Target: PIN domain-containing protein, from Bacteria: MNIIIDTHIFLWLLNGPSKIDKNYLQYLENTDNNIYLSSMSMVELIIKSSIGKLKVDFDIEQAANTMGLQVMPFDSKDALQLSKLPLHHKDPFDRMIIAQTISKNYSLISDDSKFKQYTANDLKLL
Starting design, an 80-residue minibinder: MKEKERLRELKRFLYEVERVVEEADDGSFSKESIKRMKELKGEAKEYLKKKAKDEDEKIILRLYIRALEKLIREAEKALQ

Here is the predicted structure of the unmutated complex.
Amino acid sequence: MNIIIDTHIFLWLLNGPSKIDKNYLQYLENTDNNIYLSSMSMVELIIKSSIGKLKVDFDIEQAANTMGLQVMPFDSKDALQLSKLPLHHKDPFDRMIIAQTISKNYSLISDDSKFKQYTANDLKLL
Amino acid sequence: MKEKERLRELKRFLYEVERVVEEADDGSFSKESIKRMKELKGEAKEYLKKKAKDEDEKIILRLYIRALEKLIREAEKALQ
């Protein structure tokens, strides 16, 4: 199974993974699954660090790789999928991650209840 | 005192895994690098079983073991 995690789940993996729902941890710990972090999550973290909302003093891609994740570049097909998404909520990084998940036909792990609104647009939310 | 030693061992071990993952990004695998990855995986499993105390540590170790397993599979396939 191919799975993208959102930025919030990635931060929990780094700072307190026991706070992640046990059902999600079963997916994340399964060697047969491929787990991805979107490059848009990297952009979000870098921007939040540059404006003082978050401290990021580590190599984001290195941290992801060490935990067995791969960074997935956001590409033009993902951008085209973004243009088709309804405006259910305002966070542009969330929308980009959702669009990428749909574009790749992958599954998404997220705790954000607002993402459920996109299951009508073929989002596979776990 | 024992807690400080335990945390120092964990920190050193996580650093060694980071180095191995970083070296694998070059795509250069050898029988020696596979042996090193397998040794680190065995050490992680032993640490998980005998020394890990809290749930965060256990989850991190299981994720690192998974990362090493995937790298070992990739490396063995590349050397076929």

Structures and outcomes alike come from a structure prediction model; nobody has measured binding here, so every effect below is a computed one.

## Trial 1: V17T

The first mutation, V17T, is in the binder's helix 1, where Val17 makes only loose contact with the target's Thr66. It replaces a hydrophobic side chain with a polar one of similar size.

The design is predicted to be severely damaging, and the starting design remains the incumbent. Thr17 has no steady contact with the target, and the binder's Val21 loses its contacts with Asn65 and Thr66. The likely reason is that a polar group is a poor replacement for a hydrophobic one at this spot.

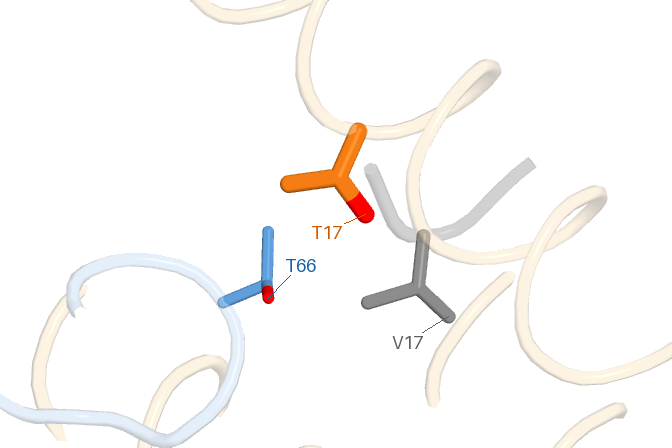
Close-up of V17T, with the old side chain in gray, the new one in orange and the target's Thr66 in blue. Only one of the repeated predictions is pictured each time, with dashes for its possible hydrogen bonds; the discussion ignores those that don't recur across predictions.

## Trial 2: L63R

L63R is in helix 3, in the middle of the interface. Leu63 rests against the target's Leu28 and Glu29, and the mutation puts a long, positively charged side chain in its place.

This is computed to be strongly unfavorable, so the incumbent stays. The model no longer settles on a reliable placement for the binder, which leaves no new contacts to interpret. Arginine could in principle attract Glu29, but the charge probably sits badly beside hydrophobic Leu28.

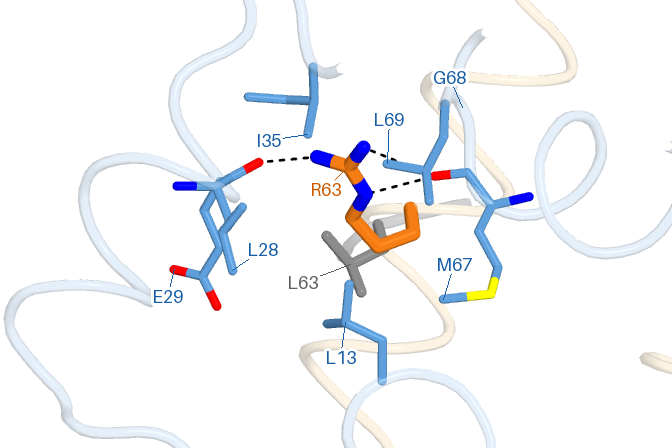
Close-up of L63R, with target residues including Leu13, Leu28, Glu29 and Met67.

## Trial 3: E3D

E3D shortens an acidic side chain near the start of helix 1. Glu3 has no steady contact with the target.

The mutation is predicted to be tolerated, with essentially no change, and the incumbent is kept. Asp3 does not reach the target either. The binder's Arg73 loses its packing against Thr31, with no visible cost to the prediction. Keeping the same charge at a position away from the interface plausibly explains the flat result.

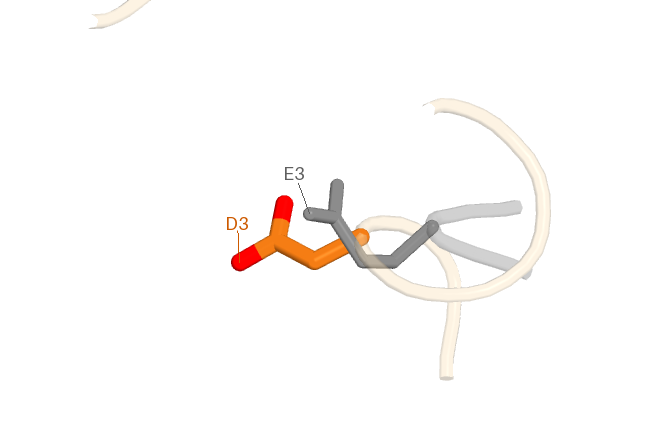
Close-up of E3D, where no target residue is close enough to be drawn.

## Trial 4: D56L

D56L is in helix 3. Asp56 sits against the target's Gly16 and Pro17, and its side chain hydrogen-bonds to both the backbone and the side chain of Ser18. Leucine is similar in size but has no charge and cannot form hydrogen bonds through its side chain.

The mutation is predicted to destabilize the complex, by a large margin, and is not carried forward. Again the model gives no dependable placement. Losing the polar partner for Ser18 is the probable cause.

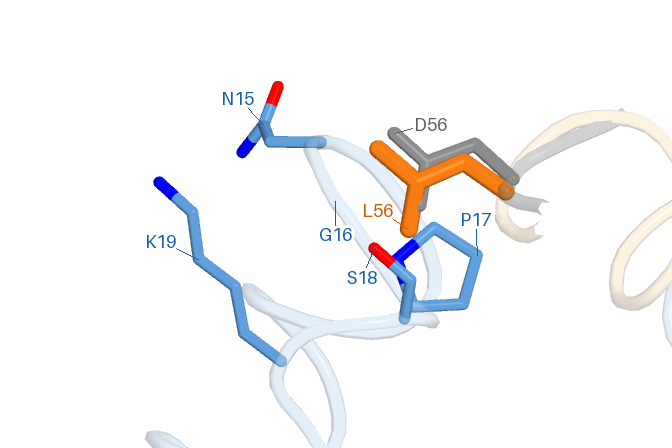
Close-up of D56L, with the variant laid onto the earlier design's pose and target residues including Gly16, Pro17 and Ser18.

## Trial 5: R62Q

R62Q removes a positive charge from helix 3. Arg62 lies along the target's Glu29 and forms a salt bridge with it.

The predicted effect is negative, and the incumbent stands. Gln62 still touches Glu29, but without a charge it cannot form the salt bridge, which is the likeliest reason for the loss. Nearby, Glu69 loses its hydrogen bond to Thr31, Lys70 loses one to the backbone of Asn33, and Arg73 no longer packs against Thr31.

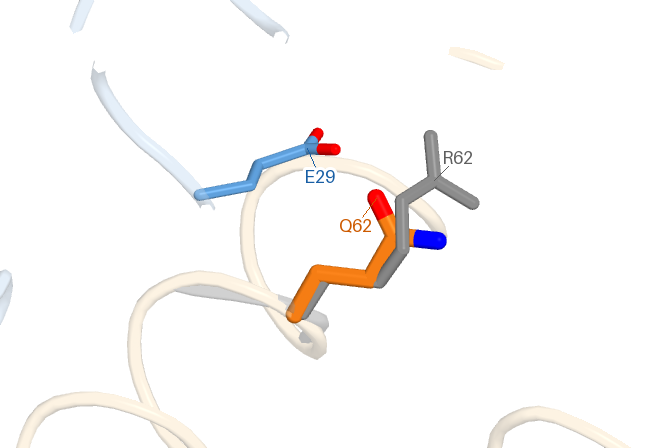
Close-up of R62Q, with the target's Glu29.

## Trial 6: E22S

E22S trims a charged side chain in helix 1 to a small polar one. Glu22 packs against the target's Gln62.

The mutation is computed to be neutral, and the incumbent does not change. Ser22 keeps only a faint contact with Gln62. Since Gln62 is uncharged, it probably gains little from the negative charge of glutamate.

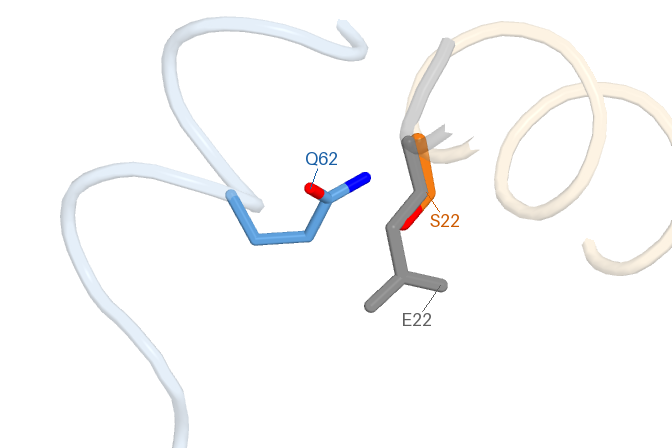
Close-up of E22S, with the target's Gln62.

## Trial 7: E55D

E55D shortens the acidic side chain next to Asp56 in helix 3. Glu55 packs against the target's Ser18.

This too is predicted to be tolerated, with little difference either way, and the incumbent is retained. Asp55 only grazes Ser18. The charge is unchanged, and the lost reach appears to matter little, perhaps because Asp56 still holds Ser18.

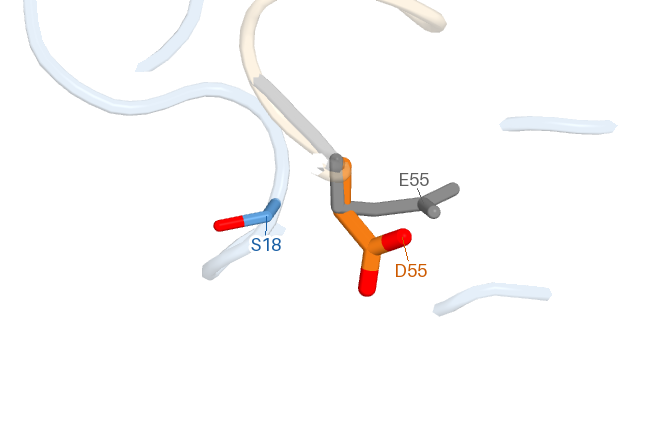
Close-up of E55D, with the target's Ser18.

## Trial 8: K51I

K51I is in helix 2, away from the target. Lys51 makes no steady contact with it, and the mutation exchanges a charged side chain for a hydrophobic one.

The design is predicted to be advantageous and becomes the new incumbent. Ile51 does not touch the target either, and the hydrogen bond from the backbone of the binder's Glu18 to Gln62 is lost. The contacts therefore do not explain the gain; any benefit may arise within the binder itself.

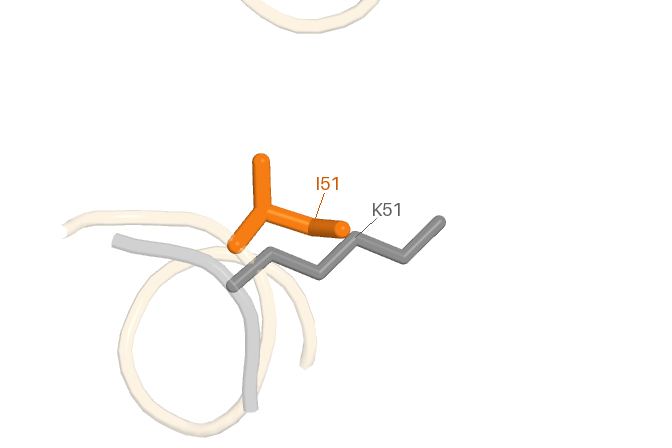
Close-up of K51I, where no target residue is close enough to be drawn.

## Trial 9: K35A

Starting now from the design with K51I, K35A removes another helix 2 lysine. Lys35 has no steady contact with the target.

The prediction barely moves, and the incumbent remains the design with K51I alone. Ala35 makes no contact with the target, and no other contact shifts. That fits a side chain far from the interface, and it shows that losing a lysine from helix 2 is not helpful in itself.

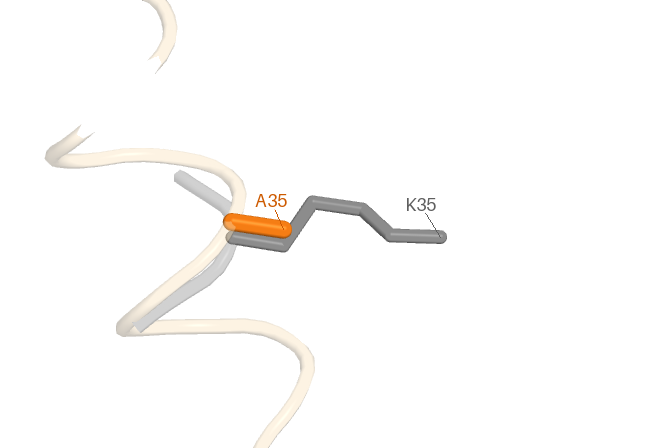
Close-up of K35A, where no target residue is close enough to be drawn.

## Trial 10: A67G

A67G is in helix 3, facing the target. Ala67 comes loosely near Asn65, Thr66, Met67 and Gly68, and the mutation removes its small side chain.

The mutation is predicted to boost binding, and the incumbent now carries K51I + A67G. Gly67 stays loosely near Thr66, Met67 and Gly68. Around it, Arg66 gains a hydrogen bond to the backbone of the target's Met67, Leu63 reaches Leu13, and the Glu18 backbone bonds to Gln62 again. Some packing is lost: Glu18 on Thr66, Leu63 on Glu29 and Arg66 on Thr31. A smaller residue may let the two surfaces fit together more closely.

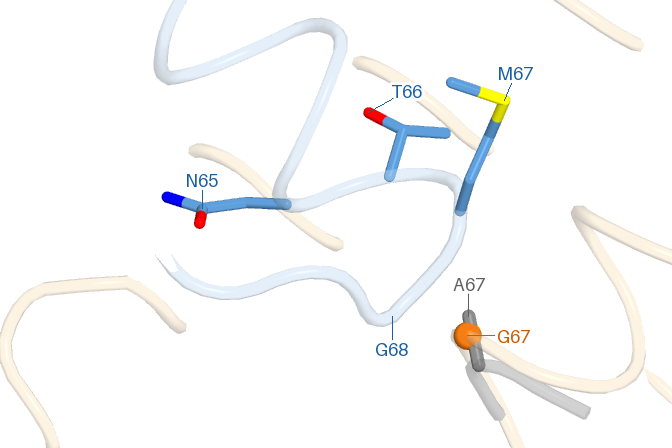
Close-up of A67G, with the target's Asn65, Thr66, Met67 and Gly68.

## Trial 11: L48V

L48V makes a hydrophobic side chain in helix 2 slightly smaller. Leu48 has no steady contact with the target.

The mutation is computed to be unfavorable, and the incumbent keeps its leucine. Val48 does not touch the target. Elsewhere the changes are mixed: Glu18 and Glu55 gain packing on Thr66 and Ser18, while Glu18 loses its backbone bond to Gln62, Glu22 leaves Gln62, and Leu63 trades Leu13 for Glu29. These contacts do not clearly account for the drop.

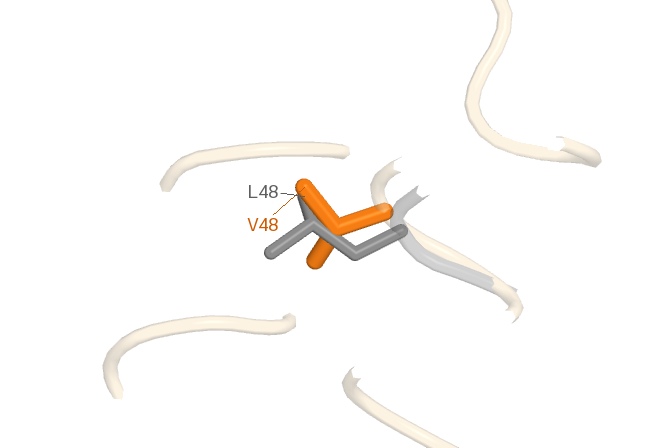
Close-up of L48V, where no target residue is close enough to be drawn.

## Trial 12: L63M

L63M returns to the position tested with arginine. In the incumbent, Leu63 packs against the target's Leu13 and Met67, and methionine offers a longer, more flexible hydrophobic side chain.

The mutation is predicted to stabilize the complex, and the incumbent becomes K51I + A67G + L63M. Met63 touches Leu13, Leu28, Glu29 and Met67. Arg73 gains a hydrogen bond to Thr31 and Arg66 packs there, though Arg66 leaves Glu29, Glu69 loses its hydrogen bond to Thr31, and Lys70 moves off Gly68. The likely advantage is that methionine covers more of this largely hydrophobic patch.

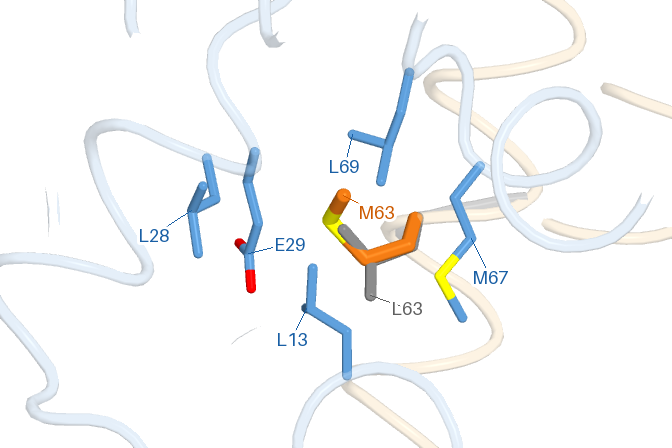
Close-up of L63M, with target residues including Leu13, Leu28, Glu29 and Met67.

## Trial 13: A44L

A44L puts a bulky hydrophobic side chain in helix 2 in place of a small one. Ala44 has no steady contact with the target.

The mutation is predicted to be highly damaging, and the incumbent is unchanged. Leu44 does not contact the target, but helix 1 loses two links to it: the packing of Glu22 on Gln62 and the hydrogen bond from Asp25 to Asn65. The added bulk may disturb the binder's own packing.

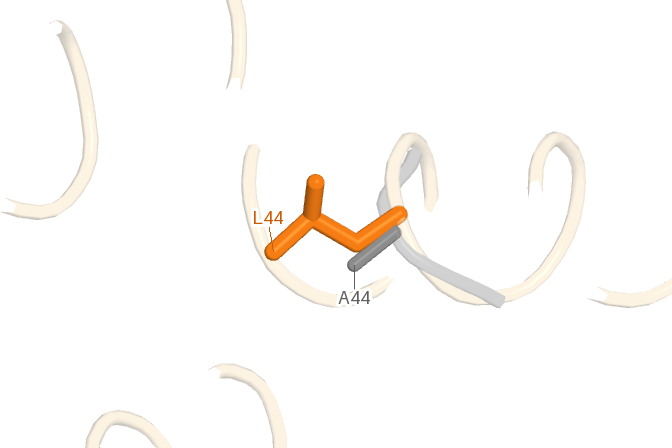
Close-up of A44L, where no target residue is close enough to be drawn.

## Trial 14: R66K

R66K keeps the positive charge in helix 3 but changes the group that carries it. Arg66 hydrogen-bonds to the backbone of the target's Leu28, Asn30, Asn33, Met67 and Gly68, and packs against Thr31 and Ile35.

The mutation is predicted to diminish binding, and arginine stays in the incumbent. Lys66 keeps its bonds to the backbone of Leu28, Asn30 and Asn33 but loses those to Met67 and Gly68, along with the contact with Ile35. Lys70 also gives up its hydrogen bonds to Thr31 and Asn34. Lysine has fewer hydrogen-bonding groups than arginine, which probably explains the loss.

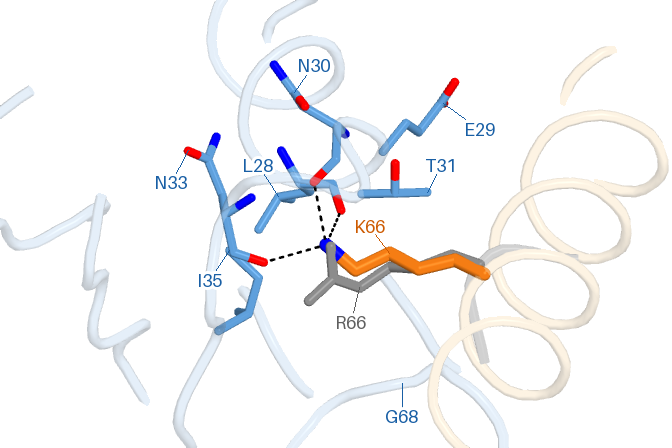
Close-up of R66K, with target residues including Leu28, Asn30, Thr31, Asn33 and Gly68.

## Trial 15: R62K

R62K tests the salt-bridge position again, this time with the charge kept. Arg62 packs against the target's Glu29 and pairs with it.

The computed result is level with the incumbent, which is kept. Lys62 still packs on Glu29, although the salt bridge is no longer seen. Together with the poorer prediction for glutamine, this suggests that a positive charge near Glu29 matters more than the exact side chain.

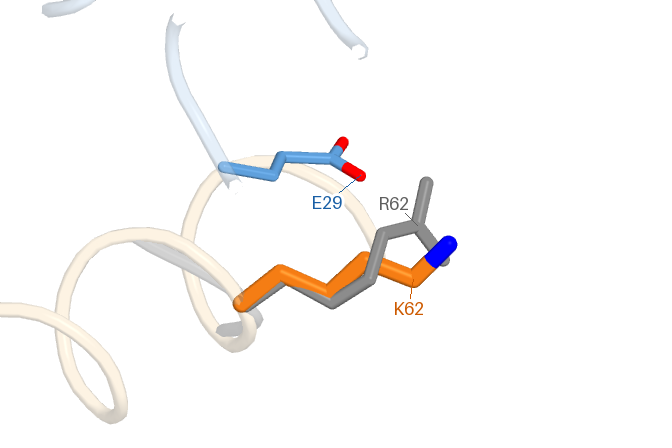
Close-up of R62K, with the target's Glu29.

## Trial 16: E22S

E22S is repeated, now on the incumbent with its three mutations. Glu22 again packs against the target's Gln62.

Once more the mutation is predicted to be tolerated, without a meaningful shift, and the incumbent stays. Ser22 maintains contact with Gln62. A small polar side chain seems adequate beside this polar residue.

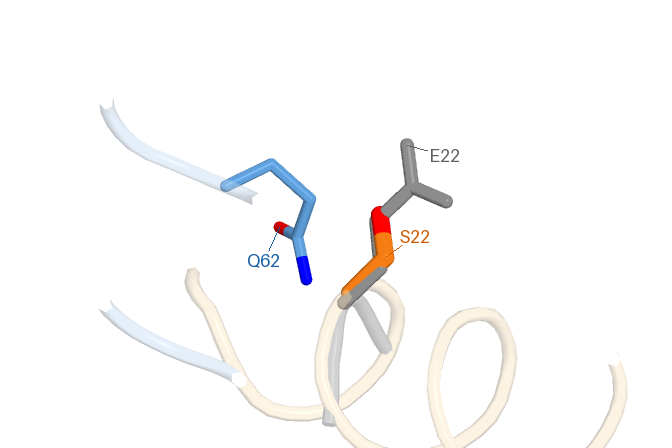
Close-up of E22S in the later design, with the target's Gln62.

## Trial 17: R73L

R73L is near the end of helix 3. Arg73 hydrogen-bonds to the target's Thr31 and forms a salt bridge with Asp32, and leucine can do neither.

The model nevertheless finds the two designs about equal, and the incumbent is retained. Leu73 has no steady contact with the target. Arg66 and Glu69 lose packing on Thr31, while Glu69 gains a hydrogen bond to it. The lost salt bridge apparently contributes little to the prediction, and the contacts do not show why.

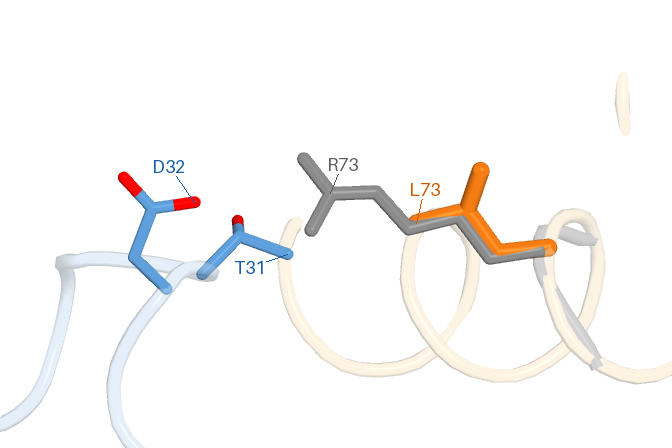
Close-up of R73L, with the target's Thr31 and Asp32.

## Trial 18: D56M

D56M revisits the aspartate that contacts Gly16 and Pro17 and hydrogen-bonds to the side chain and backbone of Ser18. Methionine is longer, hydrophobic and uncharged.

The predicted effect is negative, and large. Met56 packs on Pro17 only; the contact with Gly16 and both hydrogen bonds to Ser18 are gone. As with leucine, the likely problem is the loss of a polar partner for Ser18.

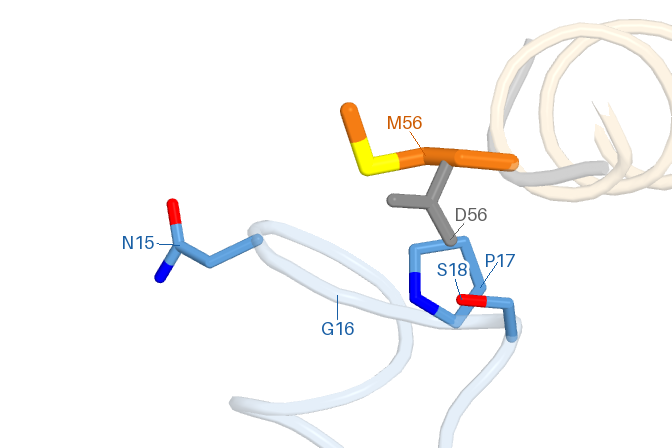
Close-up of D56M, with target residues including Gly16, Pro17 and Ser18.

## The final design

The best design carries K51I + A67G + L63M, and is predicted to be far better than the starting design.

Final design: MKEKERLRELKRFLYEVERVVEEADDGSFSKESIKRMKELKGEAKEYLKKIAKDEDEKIILRMYIRGLEKLIREAEKALQ

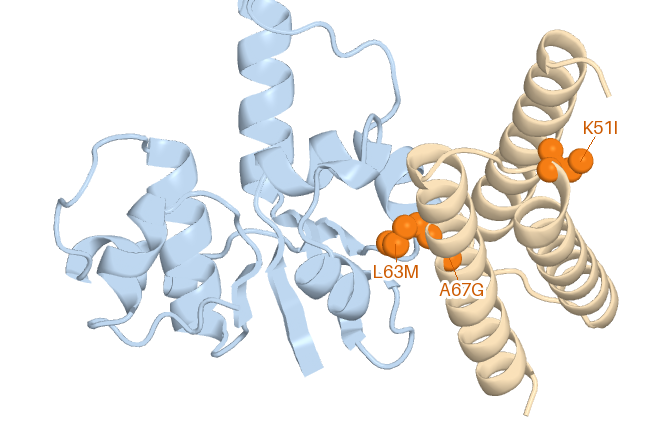
The whole final complex, with the target in pale blue, the binder in pale orange and the side chains that differ from the start as orange spheres.

## What this target wants from a binder

The predictions favor a binder whose helix 3 carries most of the interface. Position 56 needs aspartate to hydrogen-bond with Ser18; both hydrophobic replacements are predicted to be very costly. Position 63 needs an uncharged hydrophobic side chain against Leu13, Leu28 and Met67, with methionine favored over leucine and arginine to be avoided. Position 66 favors arginine, which reaches several backbone groups that lysine only partly covers. Position 62 wants a positive charge facing Glu29, from either arginine or lysine. Position 67 favors glycine over alanine, close to Thr66, Met67 and Gly68.

In helix 1, position 17 favors valine over threonine, while position 22 accepts glutamate or serine beside Gln62. At the edges, the predictions are indifferent to shortening Glu55 or replacing Arg73, so a visible contact is not always an important one.

Residues away from the target count too. In helix 2, the predictions favor isoleucine at 51, leucine at 48 and a small alanine at 44, for reasons the contacts do not settle. Above all, they advise against placing a charge in the hydrophobic patch around position 63, or a hydrophobic side chain where Ser18 needs a polar partner.